# Supplementary Note: Stepwise Substitutions in a Minibinder against a MarR-Family Regulator

The target is a DNA-binding transcriptional regulator of the MarR family from Alphaproteobacteria.

Target sequence: MQPDDTMDMTRAVPERRKIELGLLENFVGMLLRAAYNEAFEDFARLLGSDTLKPGFFTVLTLVALNPGITQVEIGREARRDKSSVTKALRQMEDEGLIRRVRLEDDRRSYASYLTHEGAKLHRRMEIKAREHIAHLDAVIGVERKRVLVETLNDLIADLPPSAEESAGGTRAS

Starting binder sequence: MMKELFPYSSDEELDRLYRAFKKYFDKEFGEGQSERKFYRELGKFMYDVSANYDVDEEGLVAMALEVLQ

Folding the sequences together gives this model.
Amino acid sequence: MQPDDTMDMTRAVPERRKIELGLLENFVGMLLRAAYNEAFEDFARLLGSDTLKPGFFTVLTLVALNPGITQVEIGREARRDKSSVTKALRQMEDEGLIRRVRLEDDRRSYASYLTHEGAKLHRRMEIKAREHIAHLDAVIGVERKRVLVETLNDLIADLPPSAEESAGGTRAS
Amino acid sequence: MMKELFPYSSDEELDRLYRAFKKYFDKEFGEGQSERKFYRELGKFMYDVSANYDVDEEGLVAMALEVLQ
């Protein structure tokens, strides 16, 4: 018998010493990583065999909404570096989900489009994404979500760029 | 460009799709628009067609032509 109602959960879980966290109690970086992992696992559970690697749904969605979007534009909007975006696009192209077409006026740029199979997959994923959003909204609450989103955007915008990112120049290249 | 986007469809079918969509596109957005805008709007259109049918690429092109008529 579990516990909440009738139990003495002597069989359940041994008493454990509270682990000291110190500065980690409010270490936003650790919390962001943990929250992301939990959110991704919820989405993956809903998607089942339609699951893509972390971050790939965002890229696929940008292509779906913006046919012909370039890797530079994706990197800017998804806040990912160019090499990571290019790798994701190549992998999705290899899987038949997108097609990249070189721009005739700018041979360094590719325009990305969904294939028919990519569009069908994205439609199925979008349905599950809306359900996933509802799961998170139920946990977070609408008003706290607004504050959370604003706070996260401020954090992303106001931290100084790393030395490596500054030296690497533009993500627009 | 059409063949790069729809490699499993015949050139004749793709020419028909191009002409049909361009007629719609010019009416909707006016003539003189960029090729990039043309293919962006074509992509949006084909995504919507994909949403309504479980067919292969050739079937998709055929359904798109029916919608544009």

All structures and outcomes below are computed, with each effect judged at the modelled binding interface; none is measured.

## Step 1: p.Arg36Gln

This swap, made alone in helix 2 of the binder, gives a poorer predicted binder than the parent sequence, which stays unchanged. Binder Arg36 forms a salt bridge with target Glu73, and its side chain hydrogen-bonds to the backbone of target Gly68. For Gln36 the model settles on no reliable placement. A likely reason is charge: glutamine is neutral and cannot form a salt bridge with Glu73.

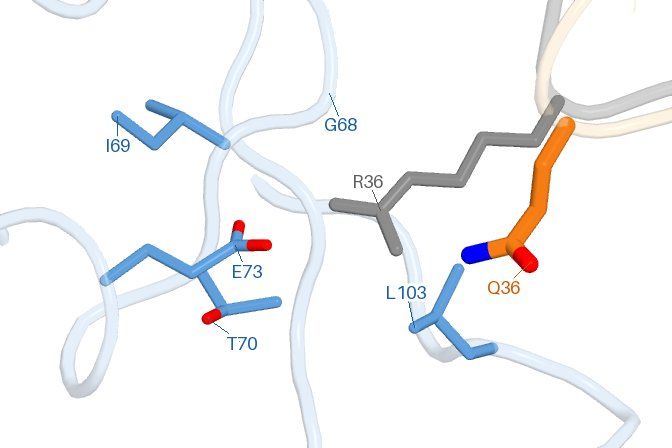
Close-up of p.Arg36Gln, with the old side chain in gray, the new one in orange and target residues, including Gly68 and Glu73, in blue. Only one of the repeated predictions is pictured each time, with dashes for its possible hydrogen bonds; the text follows the consensus of the predictions, so the two can differ.

## Step 2: p.Asp56Thr/p.Glu66Arg

With these two swaps together, the modelled interface improves by a large margin, and both enter the parent sequence. Position 56, in a binder loop, has only a marginal contact with target His116 before and after. Position 66, in helix 3, has no lasting contact with the target either way. The new contacts arise elsewhere: binder Asn52 hydrogen-bonds to target Arg123, and binder Glu57 now rests against His116. These may contribute to the gain, but the contacts do not show how the swaps produce them, or which swap matters more.

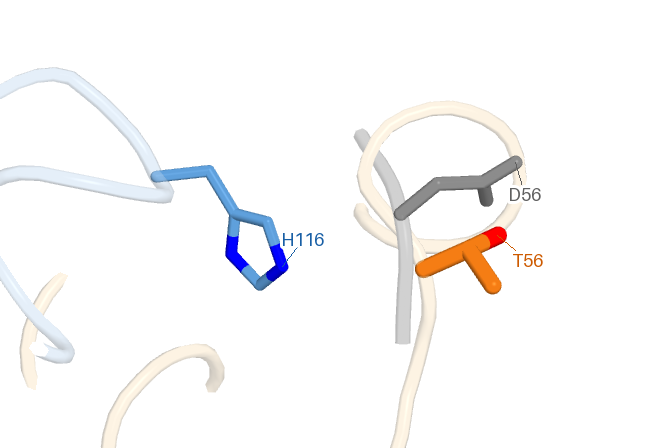
Close-up of p.Asp56Thr beside target His116.

## Step 3: p.Arg36Tyr/p.Tyr47Glu

The pair is much less likely to bind, by the model, and the parent sequence is kept. Both positions lie in helix 2 of the binder. Arg36 holds its salt bridge with target Glu73, while Tyr47 lies against target Ala64, Leu114, Ala119 and His122 and also hydrogen-bonds to His122. Neither replacement is placed with confidence. The swaps probably cost the Arg36 charge pairing and put a charged side chain where an aromatic ring had met largely nonpolar residues, though their separate shares cannot be told.

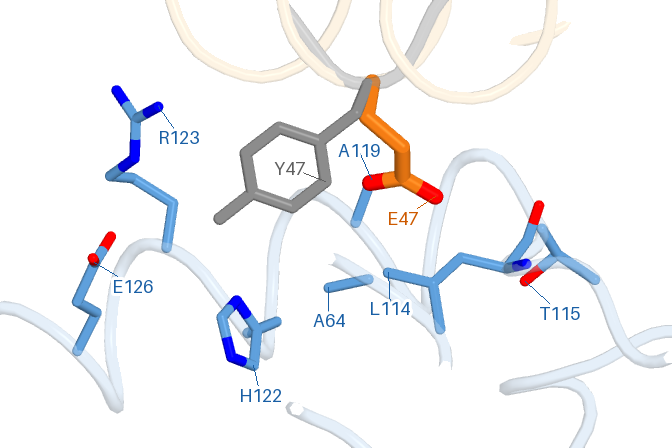
Close-up of p.Tyr47Glu, with the variant laid onto the earlier design's pose, near target residues including Ala64, Leu114, Ala119 and His122.

## Step 4: p.Ser50Thr/p.Glu57Gln

Here the prediction is essentially level with the parent sequence, which is retained. Binder Ser50, in helix 2, hydrogen-bonds to target His116. Thr50 keeps that bond and also touches His116, Ala119 and Lys120, as its extra methyl group might allow. In helix 3, Gln57 stays against His116 just as Glu57 does. Elsewhere, binder Arg36 gains a hydrogen bond to the backbone of target Gly68, while binder Asn52 loses its bond to target Arg123. These gains and losses may roughly cancel.

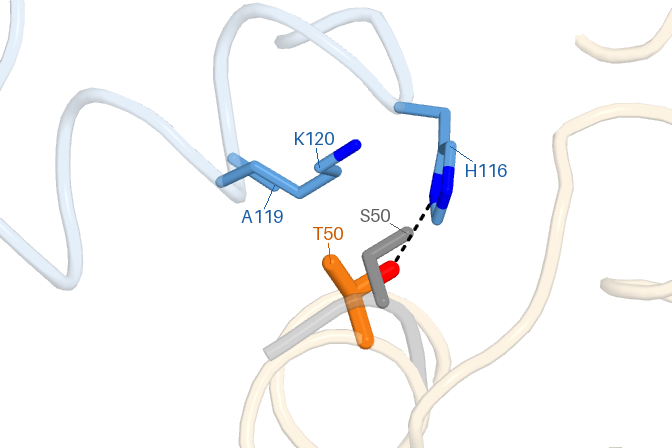
Close-up of p.Ser50Thr near target His116, Ala119 and Lys120.

## Step 5: p.Phe25Leu

This single swap in helix 1 yields a better predicted binder, and Leu25 joins the parent sequence. Neither the phenylalanine nor the leucine makes a steady contact with the target, so the contacts do not explain the gain. Leucine is smaller and lacks the aromatic ring, but whether that alters the binder's own packing is not shown.

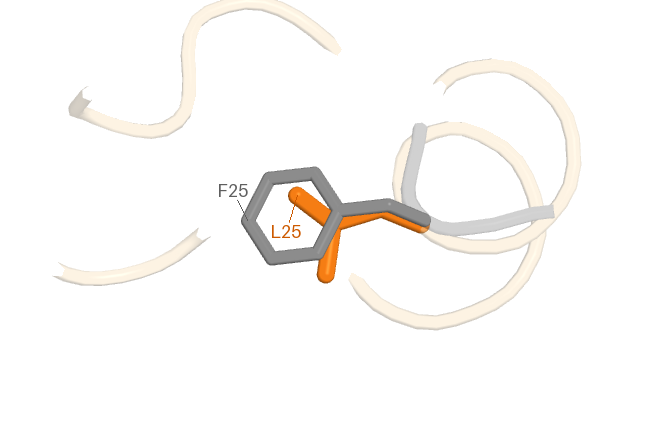
Close-up of p.Phe25Leu, where no target residue is close enough to be drawn.

## Step 6: p.Asp48Ser/p.Leu60Ala

The two swaps leave the predicted binding about where it was, so the parent sequence does not change. Asp48, in binder helix 2, has a faint contact with target Arg123 that Ser48 gives up. Leu60, in helix 3, lies against target His116, and the smaller Ala60 only grazes it. The model seems to place little weight on either contact, at least when both are trimmed together.

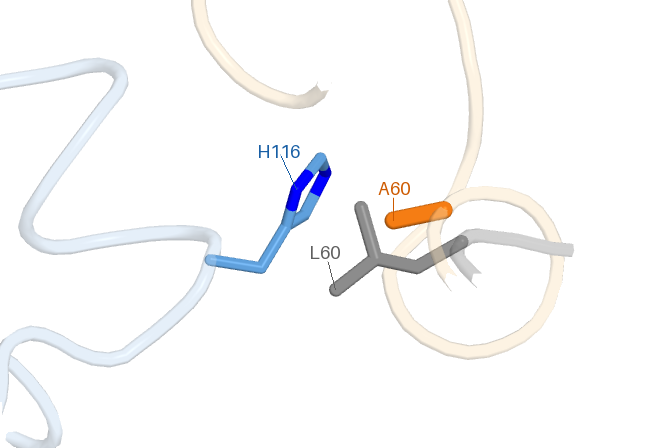
Close-up of p.Leu60Ala near target His116.

## Step 7: p.Leu5Phe/p.Tyr8Ile

By the model, this pair is far less likely to bind, and neither swap is kept. Both residues sit in the binder's first loop. Leu5 touches target Tyr113, and its backbone hydrogen-bonds to target Arg99. Phe5 still meets Tyr113, but the backbone bond is gone. Tyr8 makes slight contact with Arg99, and Ile8 makes none that lasts. The bulkier phenylalanine may disturb how the loop sits on the target, but the pair does not reveal which swap does the harm.

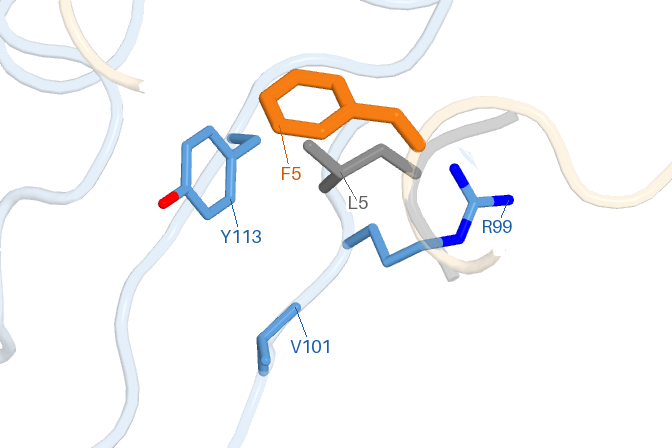
Close-up of p.Leu5Phe near target Arg99, Val101 and Tyr113.

## Step 8: p.Lys44Thr/p.Ser50Thr

The modelled interface deteriorates badly with this pair, and the parent sequence stands. In helix 2 of the binder, Lys44 lies along target Pro67, a contact that the shorter Thr44 nearly loses. Thr50 again keeps the hydrogen bond to target His116 and adds contacts with Ala119 and Lys120. Further away, binder Glu4 loses Val101, the Leu5 backbone loses its bond to Arg99, and Ala51 loses Arg123. Because p.Ser50Thr is also part of the roughly neutral pair in step 4, suspicion leans toward p.Lys44Thr, without proof.

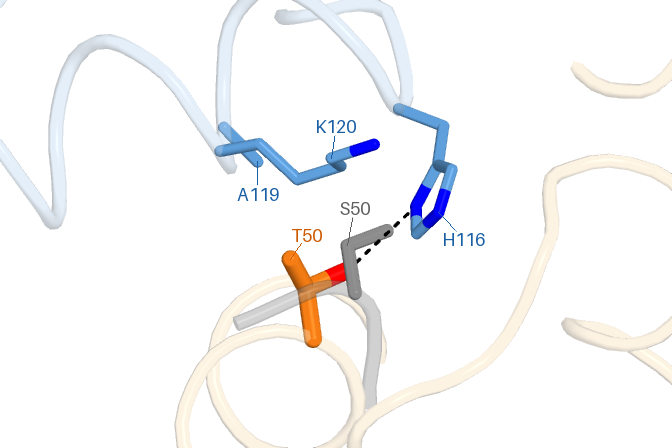
Close-up of p.Ser50Thr, in the pair with p.Lys44Thr, near target His116, Ala119 and Lys120.

## Step 9: p.Glu4Asp/p.Ala51Val

Together these swaps make a better predicted binder, and both are carried into the parent sequence. In the first loop, Asp4 keeps the contact with target Val101 that Glu4 makes. In helix 2, Ala51 touches target Arg123; Val51 keeps that contact and adds Ala119. The larger nonpolar side chain plausibly covers more of the target here, though the contribution of p.Glu4Asp is not separated.

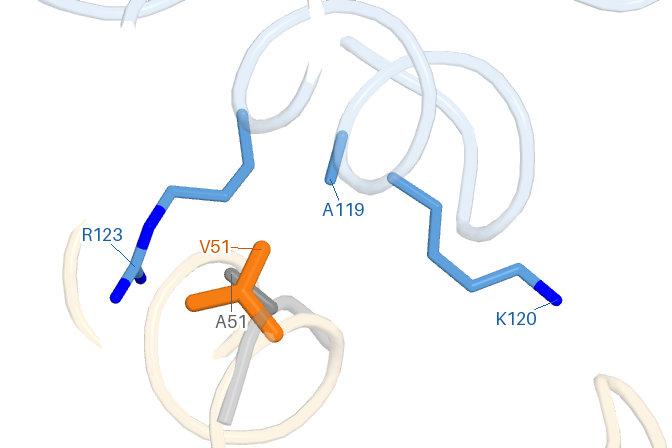
Close-up of p.Ala51Val near target Ala119, Lys120 and Arg123.

## Step 10: p.Tyr8Ile/p.Tyr47Phe

This combination is a much poorer predicted binder than the parent sequence, which remains in place. Tyr8 only brushes target Arg99, whereas Tyr47 is surrounded by Ala64, Leu114, Ala119 and His122 of the target and hydrogen-bonds to His122. Neither new side chain has a trustworthy placement. Phenylalanine keeps the ring but lacks the hydroxyl, so losing the bond to His122 may matter; p.Tyr8Ile could also contribute.

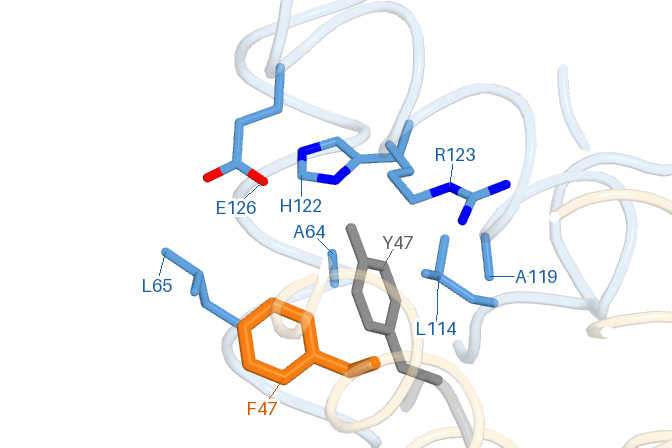
Close-up of p.Tyr47Phe near target residues including Ala64, Leu114, Ala119 and His122.

## Step 11: p.Arg40Leu/p.Ser50Asp

With both helix 2 swaps in place, predicted binding falls sharply, and the parent sequence is unaltered. Binder Arg40 touches target Asn66 and hydrogen-bonds to it, while Ser50 does the same with target His116. The model commits to no position for Leu40 or Asp50. Leucine cannot offer a side-chain hydrogen bond, and aspartate brings a negative charge to a spot held by a small neutral residue. Either change could be responsible.

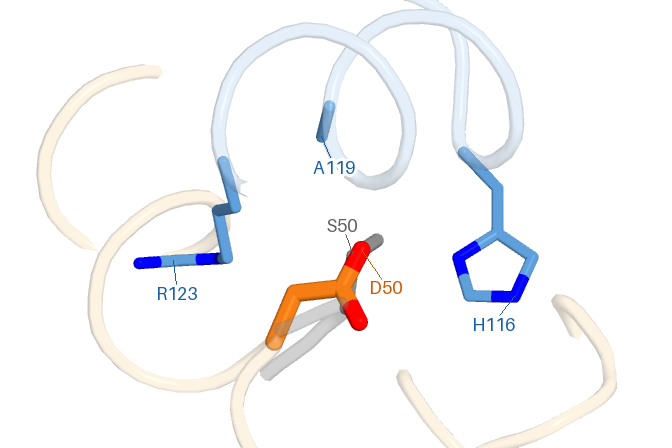
Close-up of p.Ser50Asp near target His116, Ala119 and Arg123.

## Step 12: p.Tyr39Ile/p.Leu60Thr

The model rates this pair as less likely to bind, and it is set aside. Tyr39, in binder helix 2, lies against target Tyr113, and Ile39 still does. In helix 3, Thr60 makes a fuller contact with target His116 than Leu60. The visible loss is at binder Met1, which no longer touches target Val101 or Tyr113. Replacing the aromatic ring may weaken this patch, but the paired swap leaves that uncertain.

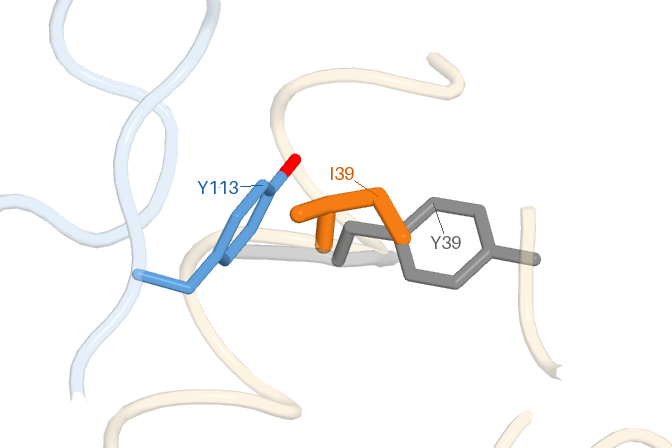
Close-up of p.Tyr39Ile near target Tyr113.

## Step 13: p.Glu57Lys

This lone swap in helix 3 is predicted to bind about as well as the parent sequence, which is kept. Binder Glu57 forms a salt bridge with target Arg99 and touches target His116. Lys57 keeps only the His116 contact, since its positive charge cannot pair with arginine. Meanwhile the backbone of binder Asp4 gains a hydrogen bond to Arg99, which may offset the loss.

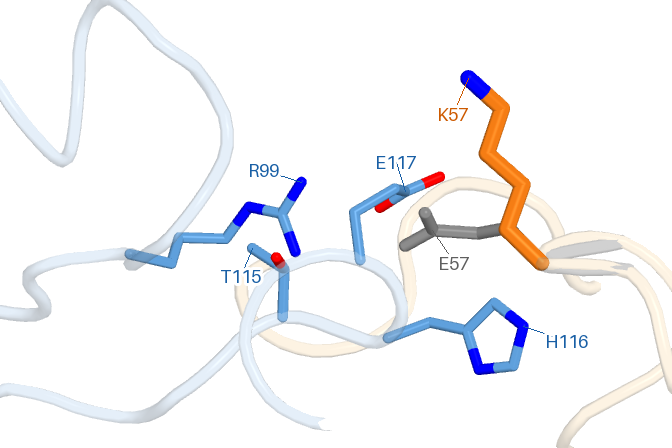
Close-up of p.Glu57Lys near target Arg99, Thr115, His116 and Glu117.

## Step 14: p.Pro7Trp

Made alone in the first loop, this swap severely worsens the modelled interface and is not adopted. Binder Pro7 lies against target Arg99, but Trp7 finds no steady partner on the target. The backbone hydrogen bond from binder Leu5 to Arg99 also disappears. The much larger side chain probably does not fit the loop's existing arrangement.

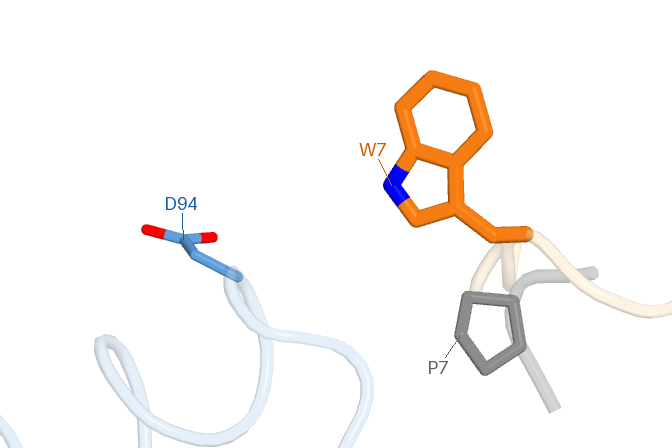
Close-up of p.Pro7Trp, with the old binder laid onto the new pose, near target Asp94.

## Step 15: p.Tyr47Thr

On its own, this helix 2 swap makes binding far less likely, by the model, and the parent sequence holds. The broad contact of binder Tyr47 with target Ala64, Leu114, Ala119 and His122 shrinks to faint touches on Leu114 and Ala119, and the hydrogen bond to His122 is lost. Threonine has a hydroxyl but no ring, so it is probably too small to fill the tyrosine's place.

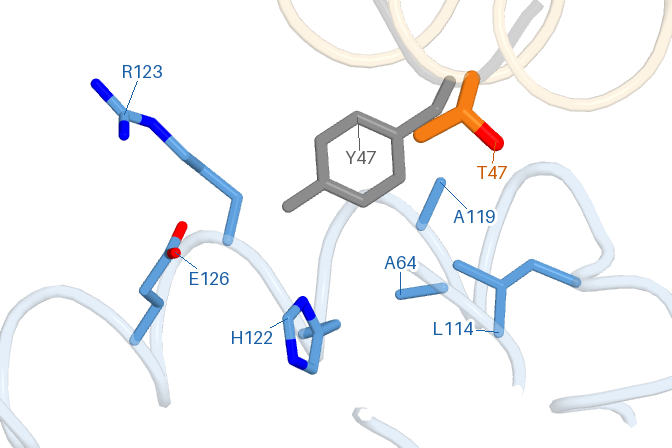
Close-up of p.Tyr47Thr near target residues including Ala64, Leu114, Ala119 and His122.

## Step 16: p.Arg40His

The model sees no real difference after this single helix 2 swap, and Arg40 stays in the parent sequence. Arg40 touches target Asn66 and hydrogen-bonds to it. His40 still touches Asn66, and its side chain hydrogen-bonds to the backbone of target Pro67 instead. One polar contact apparently substitutes for the other.

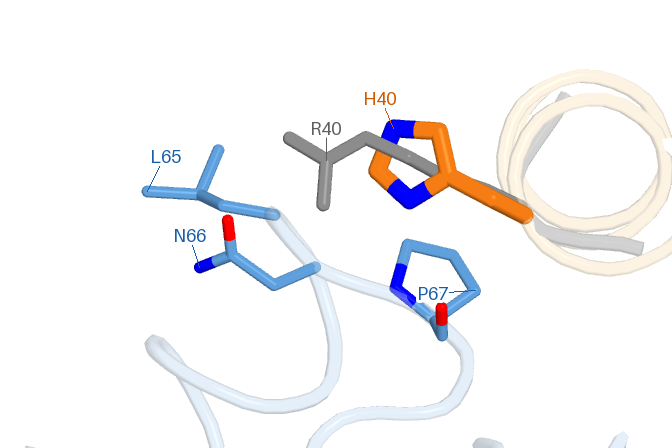
Close-up of p.Arg40His near target Leu65, Asn66 and Pro67.

## Step 17: p.Arg36Val/p.Lys44Glu

This helix 2 pair is a far poorer predicted binder, and the parent sequence is retained. Val36 has no steady contact with the target, so the salt bridge between binder Arg36 and target Glu73 is lost. Glu44 still lies against target Pro67, as Lys44 does, and the backbone of binder Asp4 gains a hydrogen bond to target Arg99. Losing the positive charge at position 36 is a plausible cause, but the charge reversal at 44 may add to it.

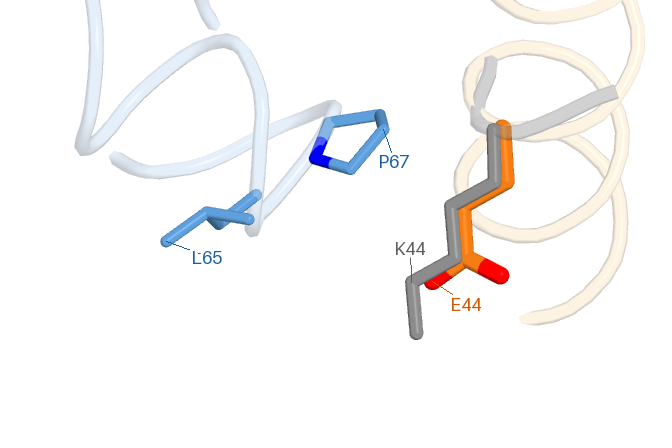
Close-up of p.Lys44Glu near target Leu65 and Pro67.

## Step 18: p.Lys44Tyr/p.Leu60Phe

Predicted binding worsens with this pair, and neither swap is taken up. Locally, both seem to gain: Tyr44 touches target Leu65 and Pro67 and hydrogen-bonds to the backbone of Leu65, while Phe60 lies more fully against target His116. Yet binder Arg40 loses its contact with Asn66, Tyr47 loses Ala64, and Val51 loses Ala119. The larger aromatic side chains may gain their contacts at the expense of neighbouring ones.

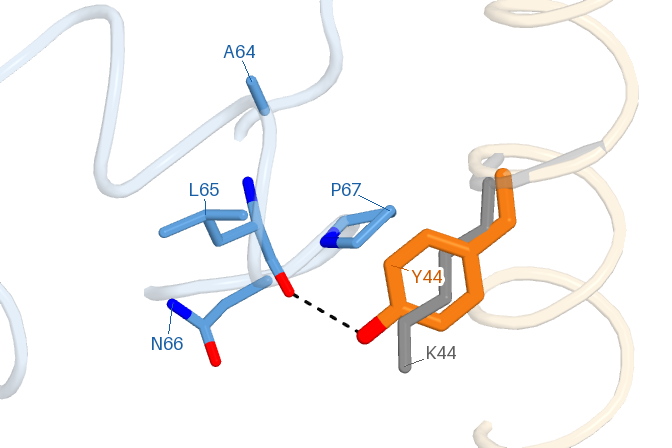
Close-up of p.Lys44Tyr near target Ala64, Leu65, Asn66 and Pro67.

## Final design

The best design is the parent sequence from step 9, carrying p.Glu4Asp, p.Phe25Leu, p.Ala51Val, p.Asp56Thr and p.Glu66Arg. It is a far better predicted binder than the starting sequence.

Final binder sequence: MMKDLFPYSSDEELDRLYRAFKKYLDKEFGEGQSERKFYRELGKFMYDVSVNYDVTEEGLVAMALRVLQ

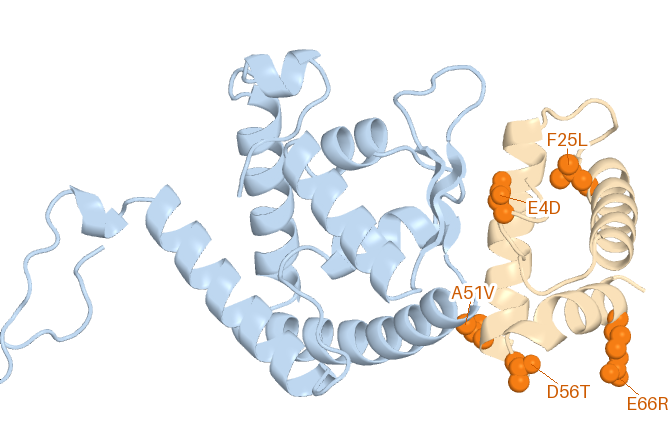
The whole final complex, with the target in pale blue, the binder in pale orange and the side chains that differ from the start as orange spheres.

## What this target wants from a binder

The predictions favor a helix 2 that combines one well-buried aromatic residue with flanking polar and charged contacts. Tyr47 is central: it meets target Ala64, Leu114, Ala119 and His122, and threonine alone is strongly unfavorable there. Glutamate and phenylalanine also appear in poor pairs, so both ring and hydroxyl seem useful, the hydroxyl less certainly.

At position 36, a positive charge suits target Glu73. Glutamine alone is worse, and tyrosine and valine both occur in much poorer pairs. Position 40 needs a polar side chain near Asn66 and Pro67; arginine and histidine serve about equally. Lysine is the safest choice at 44, although its replacements were tried only in pairs. Position 50 suits a small hydroxyl-bearing residue facing His116, while aspartate is suspect. Valine at 51 is promising beside Ala119 and Arg123, and tyrosine at 39 seems preferable to isoleucine; both readings come from paired swaps.

In the first loop, the predictions favor compact Pro7 by Arg99 and advise against tryptophan there. Leu5 appears worth keeping for its contacts with Val101 and Tyr113 and its backbone bond to Arg99. Position 57 is tolerant, since glutamine and lysine both appear in roughly neutral steps, and a fuller contact at position 60 brings no clear benefit.

Finally, the gains involving positions 25, 56 and 66 come with little or no direct contact from those residues. Extra contact at one site is therefore not enough: a swap is best judged by whether the rest of the interface holds.